# Design review: a minibinder against phosphoribosyl-AMP cyclohydrolase

The target is bacterial phosphoribosyl-AMP cyclohydrolase, an enzyme of histidine biosynthesis; the chain used may be one domain of it.

Target sequence: MGYIEETNELNLDFKKIANMVGQEVIPVAVQNVDTKEVILVAYTNEQAMLESIRLRRLVLWSTSRNELWYKGKTSGNEFELIEILVNCEQNSLVYQVRPQRGNICHTSYNGVANNCFYRQIDMENMRLIHLNSENRE

The site centers on a target helix that runs from about E46 to L55 and leads into a loop at R56 and R57. Strand residues L68, Y70 and E80 lie alongside. It is a mixed surface: greasy at M49, L50, I53, L55 and L68, acidic at E46, E51 and E80, and basic at R54, R56 and R57.

The binder is an 82-residue helical minibinder.

Starting binder sequence: QKLNKDGRPSPEELAKIIMRYQYNKAKAEGMSLDEAVAAFKKAVKSLAKLMAKSGEDVEEFKKFSAEKLEILKEKVKELLAQ

Modelled complex:
Amino acid sequence: MGYIEETNELNLDFKKIANMVGQEVIPVAVQNVDTKEVILVAYTNEQAMLESIRLRRLVLWSTSRNELWYKGKTSGNEFELIEILVNCEQNSLVYQVRPQRGNICHTSYNGVANNCFYRQIDMENMRLIHLNSENRE
Amino acid sequence: QKLNKDGRPSPEELAKIIMRYQYNKAKAEGMSLDEAVAAFKKAVKSLAKLMAKSGEDVEEFKKFSAEKLEILKEKVKELLAQ
Repeated sequence: MGYIEETNELNLDFKKIANMVGQEVIPVAVQNVDTKEVILVAYTNEQAMLESIRLRRLVLWSTSRNELWYKGKTSGNEFELIEILVNCEQNSLVYQVRPQRGNICHTSYNGVANNCFYRQIDMENMRLIHLNSENRE
Repeated sequence: QKLNKDGRPSPEELAKIIMRYQYNKAKAEGMSLDEAVAAFKKAVKSLAKLMAKSGEDVEEFKKFSAEKLEILKEKVKELLAQ
């Protein structure tokens, strides 16, 4: 156990994966704070994290577009930022969020609207299974 | 920390958050005073630009950020004197 894992000092390591991605970012798992469902995995950087804190909203970093990503701003289905959790080496985060309008779990969008994890690997056959059927709820 | 009615940090608390974050970064990376000041100003400028783009009033945030910068300078000077 190194010093970084035991300290109470916040010192996020945005440089850990920079060589592999070409940008100073860390991964973020976005989790519904109430259901504990993981909604998506994306990236953040210093600017995006501070903006998320400023707005109490889900703001991420798009590595492909090299820009801030205000999740749900266009659709109006935004998320409130409730908590930020940090891993032991301070190089990954969990954003615990809550849907702003309560409609993220509306069944018209497969029970958990805007969940990027809508396909499952069939590990026996090595194919994808779509989870968008209500019979799976 | 003090929050606005929407649950967002007030301009003063936002400036404090940035100062605390940038101090920790300066300490961990062994920044010079000039580097720490530049990093703080960059973060403040970035957020102020986003606030202005959305039509938000940035004047209190700029005022408190200037105050927190002076505190950051003192803390970094103390760190470097060790």

Its N-terminal loop (G7, R8, P9) lay near target R54 to R57. Helix 1 reached the target helix through L14, Y21, Q22 and K25, and helix 2 did so through S46, L47, L50 and M51. Binder E56, in the loop after helix 2, formed a salt bridge with target R54.

The structures were modelled, and so were the verdicts: whether an edit helped or hurt was judged from how a structure predictor rated the interface, not from any experiment. Each design below was compared with the template, the best design so far.

## 1. A28->R

Binder A28, on helix 1, made only slight contact with target N11. The edit replaced a small side chain with a long, positively charged one. Predicted binding was essentially unchanged. R28 found no lasting partner on the target, which probably explains the flat result. The template stayed as it was.

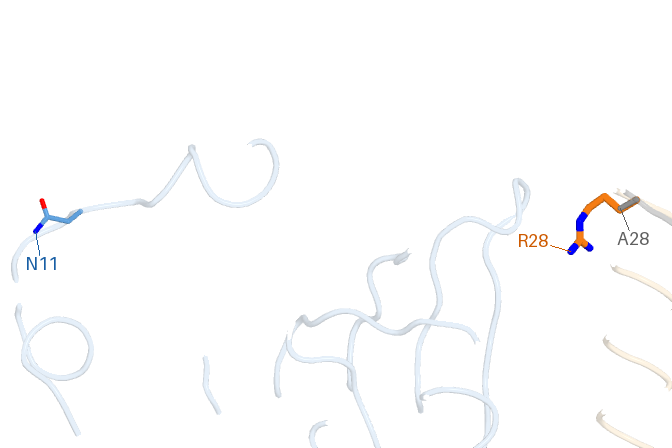
Close-up of A28->R near target N11, with the old side chain in gray, the new one in orange and the target's residues in blue. Here and below, any dashes link polar atoms that lie close in one sampled model; the text counts only contacts that most of the models share.

## 2. N24->F

Binder N24, also on helix 1, grazed target L10 and N11. The edit put a large aromatic ring there. The design was predicted to bind about as well as the template, which was kept. F24 held no steady contact, and nearby binder Q22 lost its hydrogen bond to target E46. The ring was probably too far from a greasy surface to pay off.

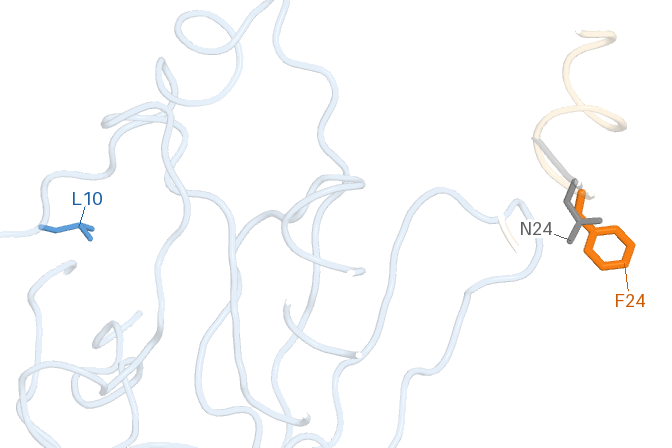
Close-up of N24->F near target L10.

## 3. R8->M and M51->L

Binder R8, in the N-terminal loop, hydrogen-bonded to the backbone of target L55 and lay against L55 and R56, with R57's like charge close by. Binder M51, on helix 2, lay against target R54. Together the edits were predicted to weaken binding greatly, and the template was retained. Neither new side chain was placed reliably, so no new contacts can be read. Loss of R8's polar contact may have contributed, but the two effects can't be separated.

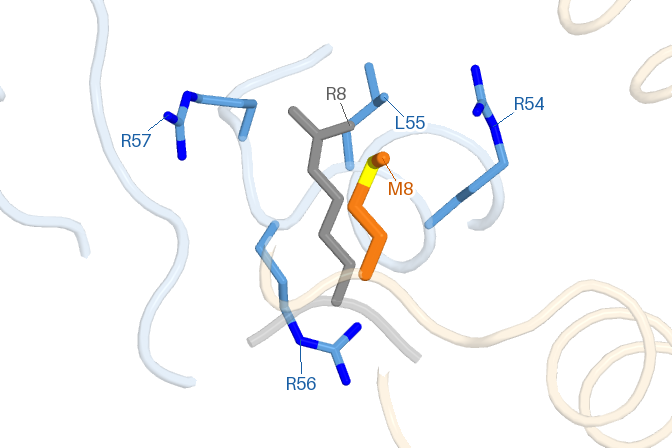
Close-up of R8->M, with target R54, L55, R56 and R57.

## 4. Y21->M

Binder Y21, on helix 1, sat against target E46 and M49. The edit exchanged an aromatic ring for a flexible, greasy chain. Predicted binding held level, and the template did not change. M21 touched E46 and L50, while neighboring binder I18 also came to rest on L50. One set of greasy contacts probably made up for the other.

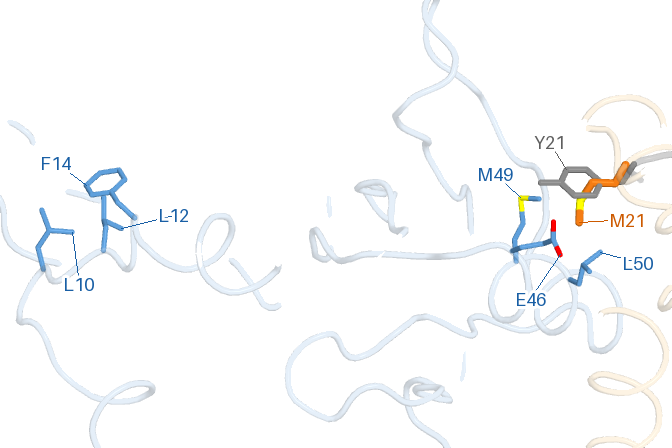
Close-up of Y21->M, with target E46, M49 and L50 among the residues drawn.

## 5. L14->E

Binder L14, on helix 1, lay against target R54. The edit introduced a negative charge next to that arginine. Predicted binding was far weaker, so the edit was dropped. E14 had no reliable placement. An acid might have been expected to suit R54, but the position probably needs a greasy side chain more than a charge.

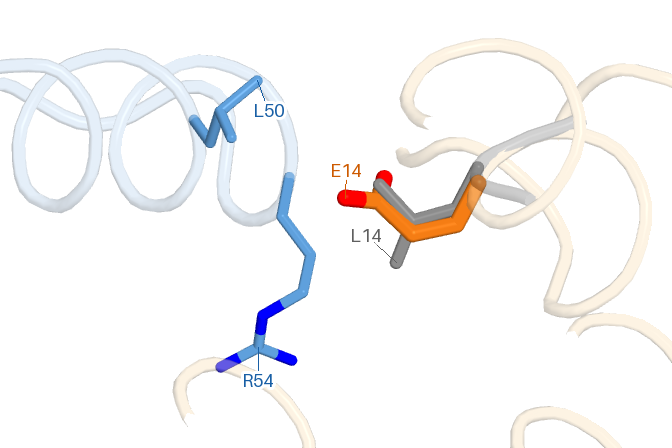
Close-up of L14->E, with target L50 and R54.

## 6. L50->M

Binder L50, on helix 2, rested on target E51 and L68. The edit kept the side chain greasy but made it more flexible. The design was predicted to bind neither better nor worse, and the template stood. M50 touched the same two residues, which fits a near-equal exchange of greasy side chains.

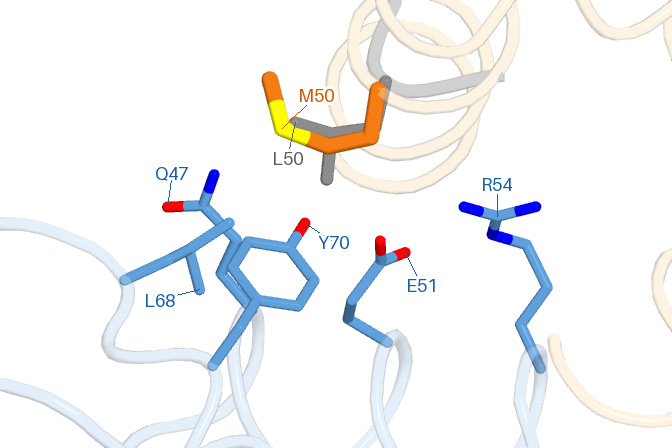
Close-up of L50->M, with target E51 and L68 among the residues drawn.

## 7. L14->D

The edit returned to binder L14 and its contact with target R54, this time with the shorter acid. It was predicted to weaken binding by a large margin, and the template remained in place. D14 could not be placed with confidence. As with glutamate, the likely cost was putting a charged group where a greasy one had been.

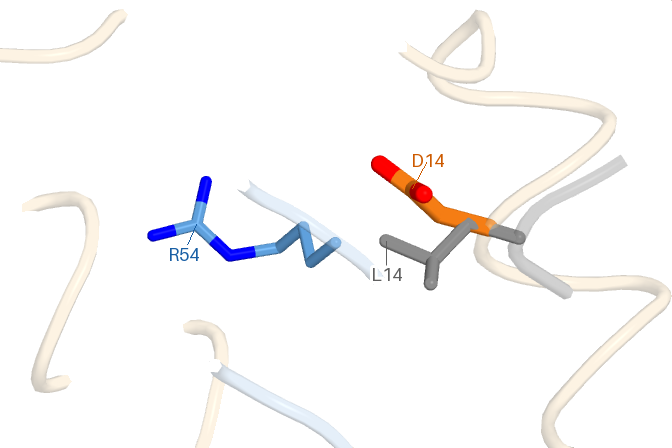
Close-up of L14->D, with target R54.

## 8. R8->F and E29->M

Binder R8 still had its hydrogen bond to the backbone of target L55 and its contacts with L55 and R56. Binder E29, on helix 1, formed a salt bridge with target K15. The paired edits replaced both charged side chains with greasy ones. The design was predicted to bind worse and was not carried forward. Neither new side chain had a trustworthy position. Lost polar contacts are a plausible cause, though the share of each edit is unknown.

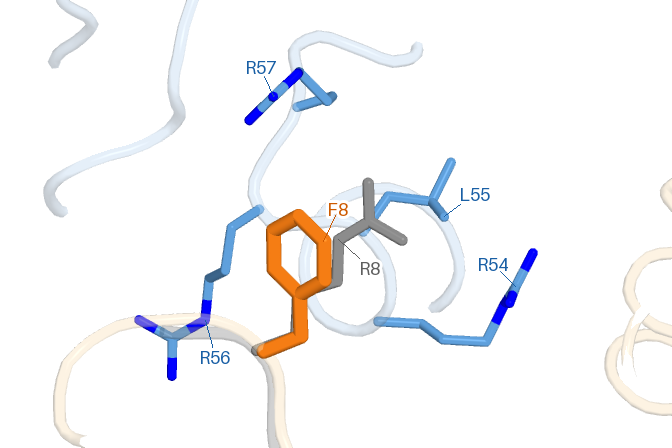
Close-up of R8->F, with target R54, L55, R56 and R57.

## 9. L14->F

Here binder L14, resting on target R54, became a larger aromatic. Predicted binding was stronger, and F14 was carried into the template. The ring touched both L50 and R54 of the target, and binder L50 gained contact with target Q47. The extra greasy surface probably helped, since F14 reached a residue that L14 had not.

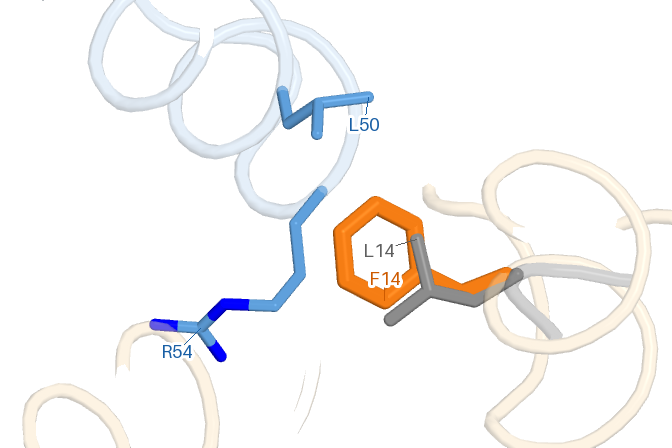
Close-up of L14->F, with target L50 and R54.

## 10. P9->L

Binder P9, in the N-terminal loop, lay against target R54. The edit exchanged the rigid proline for a greasy, more flexible residue. Predicted binding did not move appreciably, and the template was left alone. L9 touched target I53 and R54 and formed a backbone-to-backbone hydrogen bond with R54. Binder R8, however, lost its hydrogen bond to the backbone of L55, so gains and losses may have canceled.

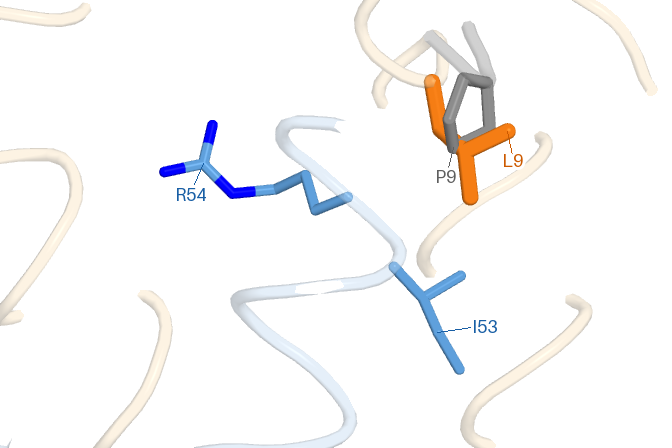
Close-up of P9->L, with target I53 and R54.

## 11. P9->A

The same proline, with the same contact to target R54, was cut back to a small methyl group. This edit was predicted to weaken binding, and P9 stayed in the template. A9 made no steady contact with the target. The side chain was probably too small to fill the space.

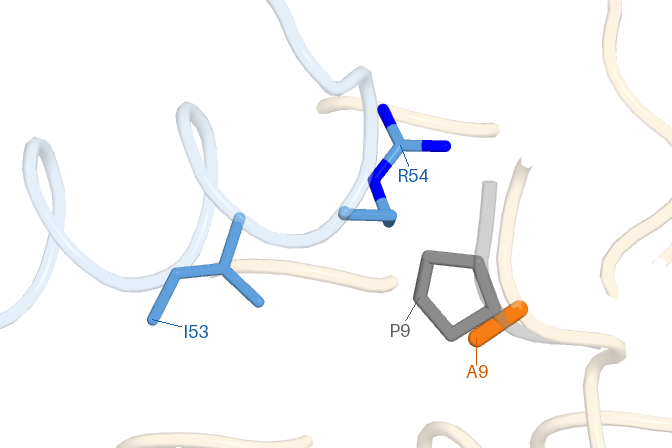
Close-up of P9->A, with target I53 and R54.

## 12. R8->M and A28->Y

Binder R8 kept its hydrogen bond to the backbone of target L55 and its contacts with L55 and R56, while binder A28 lay on target N11. The design was predicted to bind worse, so neither edit was kept. M8 touched only L55, and Y28 still lay on N11. New contacts from binder Y21 to target L10 and from binder K27 to target E9 did not rescue it. The loss of R8's polar contact is a likely factor, but the pairing leaves doubt.

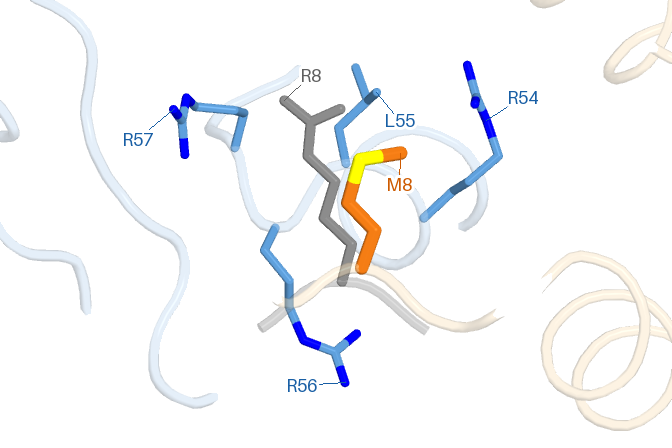
Close-up of R8->M, with target R54, L55, R56 and R57.

## 13. G7->K and P9->H

Binder G7 made slight contact with target R56, and P9 lay against R54. The edits put a positive charge and a polar aromatic into the loop. Predicted binding was stronger, and both edits entered the template. K7 formed a salt bridge with target E80, and its backbone hydrogen-bonded to R56. H9 hydrogen-bonded to R56 and to the backbone of I53, touched both residues, and shared a backbone-to-backbone hydrogen bond with R54. The added polar contacts probably helped, but the edits were not tested apart.

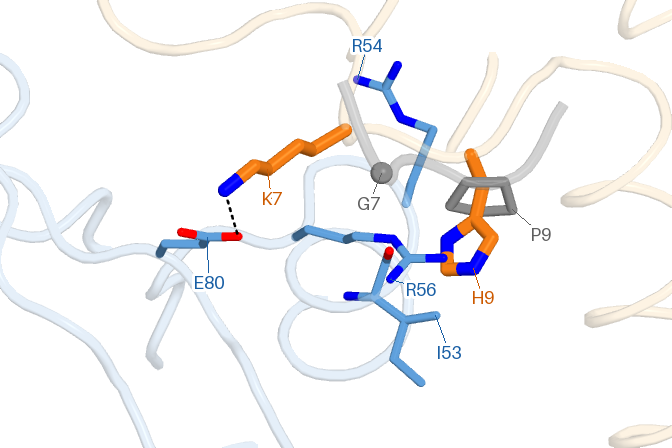
Close-up of G7->K and P9->H, with target I53, R54, R56 and E80.

## 14. L50->Y and M51->E

On helix 2, binder L50 lay against target Q47, E51 and L68, and binder M51 against R54. The edits brought in a bulky ring and a negative charge. Predicted binding was far weaker, and the template was unchanged. Neither side chain was placed confidently. Poor fit of the larger ring is one possible reason, but the edits can't be judged separately.

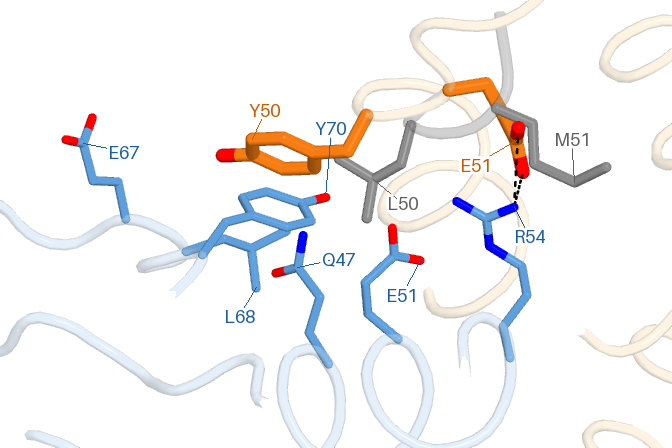
Close-up of L50->Y and M51->E, with target Q47, E51, R54 and L68 among the residues drawn.

## 15. S54->H

Binder S54, late in helix 2, had no steady contact with the target. The edit gave it a larger, polar aromatic side chain. The design was predicted to bind on a par with the template, which was kept. H54 did gain hydrogen bonds to target Y70 and K73 and lay against Y70. Why these contacts brought no predicted benefit is not clear from the model.

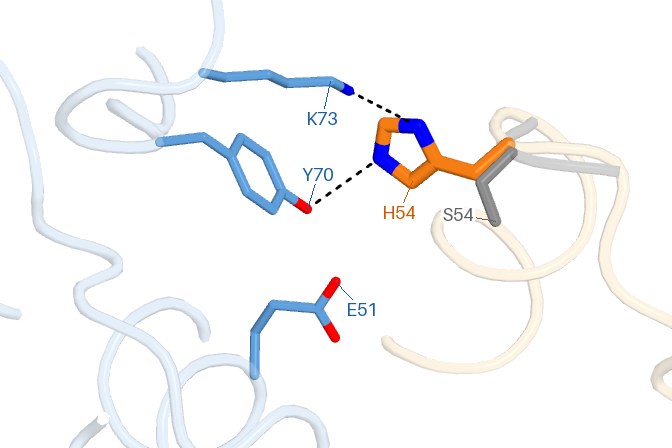
Close-up of S54->H, with target E51, Y70 and K73.

## 16. Q1->N

Binder Q1, at the start of the N-terminal loop, touched nothing steadily. The edit shortened its side chain but kept the same polar group. Predicted binding was unaltered, as was the template. N1 made no steady contact either, which fits a position outside the interface.

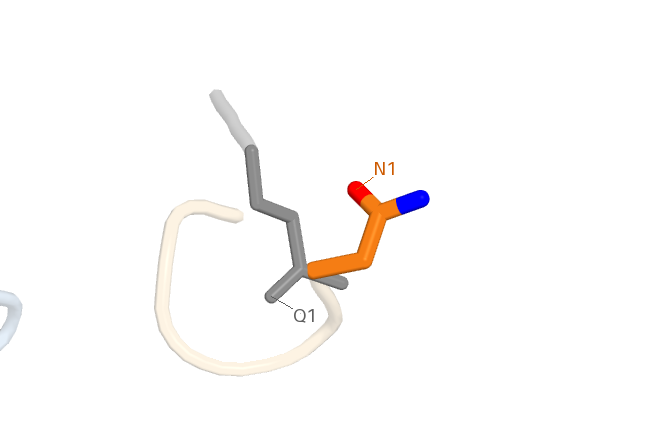
Close-up of Q1->N, with the old binder laid onto the new pose and no target residue near enough to be drawn.

## 17. I17->H

Binder I17, on helix 1, lay against target I53. The edit replaced a greasy side chain with a polar one. It was predicted to bind worse, and I17 was retained. H17 lost the contact with I53 and found no steady replacement. A polar ring was probably a poor partner for that greasy residue.

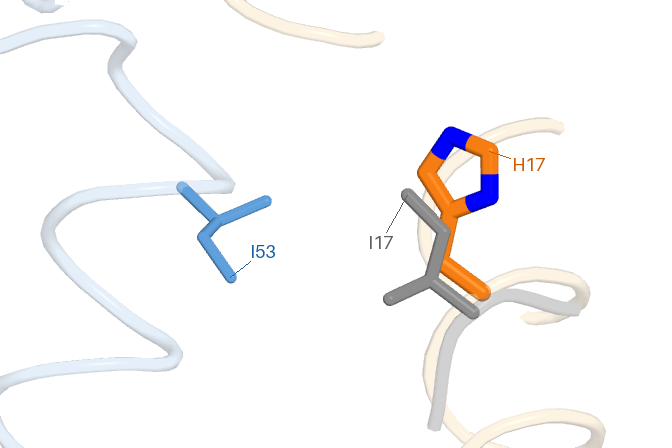
Close-up of I17->H, with target I53.

## 18. S46->N

Binder S46, on helix 2, hydrogen-bonded to target Q47. The edit kept the position polar but made it bulkier. Predicted binding was far weaker, so S46 stayed. N46 touched Q47 without the hydrogen bond. In the loop, K7 no longer lay against target E80, and H9 lost its hydrogen bond to the backbone of I53. The extra size may have disturbed the fit, though these contacts only partly account for so large a drop.

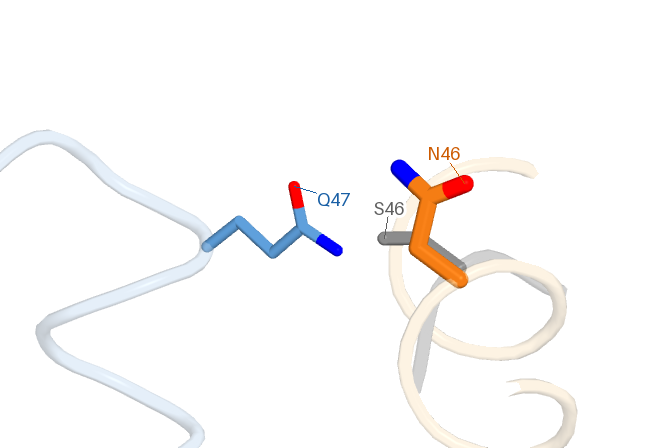
Close-up of S46->N, with target Q47.

## 19. L47->M

Binder L47, on helix 2, lay against target L50 and E51. The edit substituted a longer, more flexible greasy side chain. The design was predicted to bind better, and M47 joined the template. It kept both contacts and added one with target Q47, while binder L3 lost its contact with Q100. The longer side chain's added reach probably helped.

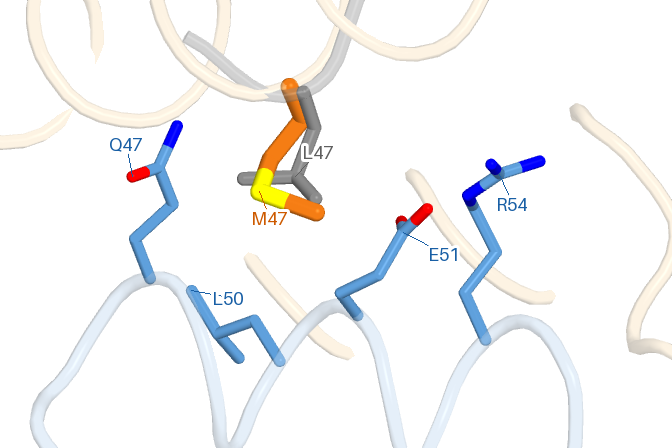
Close-up of L47->M, with target Q47, L50, E51 and R54.

## The best design

The last template was the best overall. It carried G7->K, P9->H, L14->F and L47->M, and was predicted to bind far better than the starting design.

Final binder sequence: QKLNKDKRHSPEEFAKIIMRYQYNKAKAEGMSLDEAVAAFKKAVKSMAKLMAKSGEDVEEFKKFSAEKLEILKEKVKELLAQ

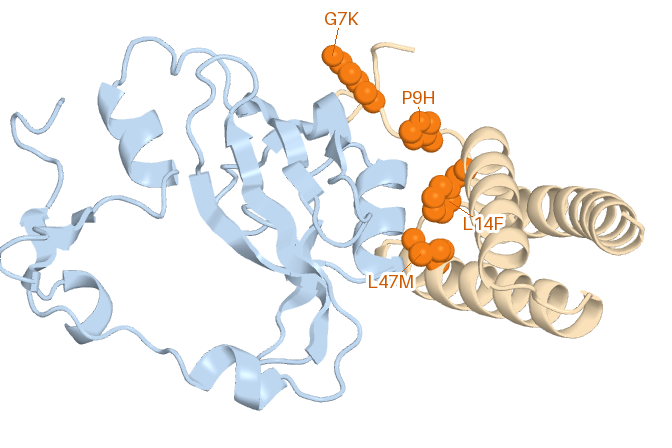
The whole final complex, with the target in pale blue, the binder in pale orange and the side chains that differ from the start as orange spheres.

## What this target wants from a binder

The predictions favor a greasy core against the target helix. Binder position 14 wants a large greasy side chain: phenylalanine surpassed leucine, and both acids were far worse despite nearby R54. Position 17 favors isoleucine over histidine against target I53. Position 47 favors methionine over leucine, while position 50 accepted either. Tyrosine at 50 and glutamate at 51 failed only as a pair, so their separate costs are unknown. Position 21 tolerated tyrosine or methionine.

Around that core, polar contacts need to match. Position 46 favors a small serine that hydrogen-bonds to target Q47; asparagine was far worse. In the loop, lysine at 7 suits acidic E80, and histidine at 9 suits the stretch from I53 to R56, though their gain was seen only together. Alanine at 9 was too small, while leucine matched proline. Arginine is the safer choice at position 8: every design that replaced it was predicted to bind worse, but always with a second edit present. Binder K25 with target E46, and binder E56 with target R54, are salt bridges worth keeping, though neither was tested.

The predictions advise against acids at position 14, extra bulk at 46 and loss of contact at 9 or 17. They also suggest little return from edits at the rim: changes at 1, 24 and 54, and arginine at 28, made no clear difference, even where new contacts appeared.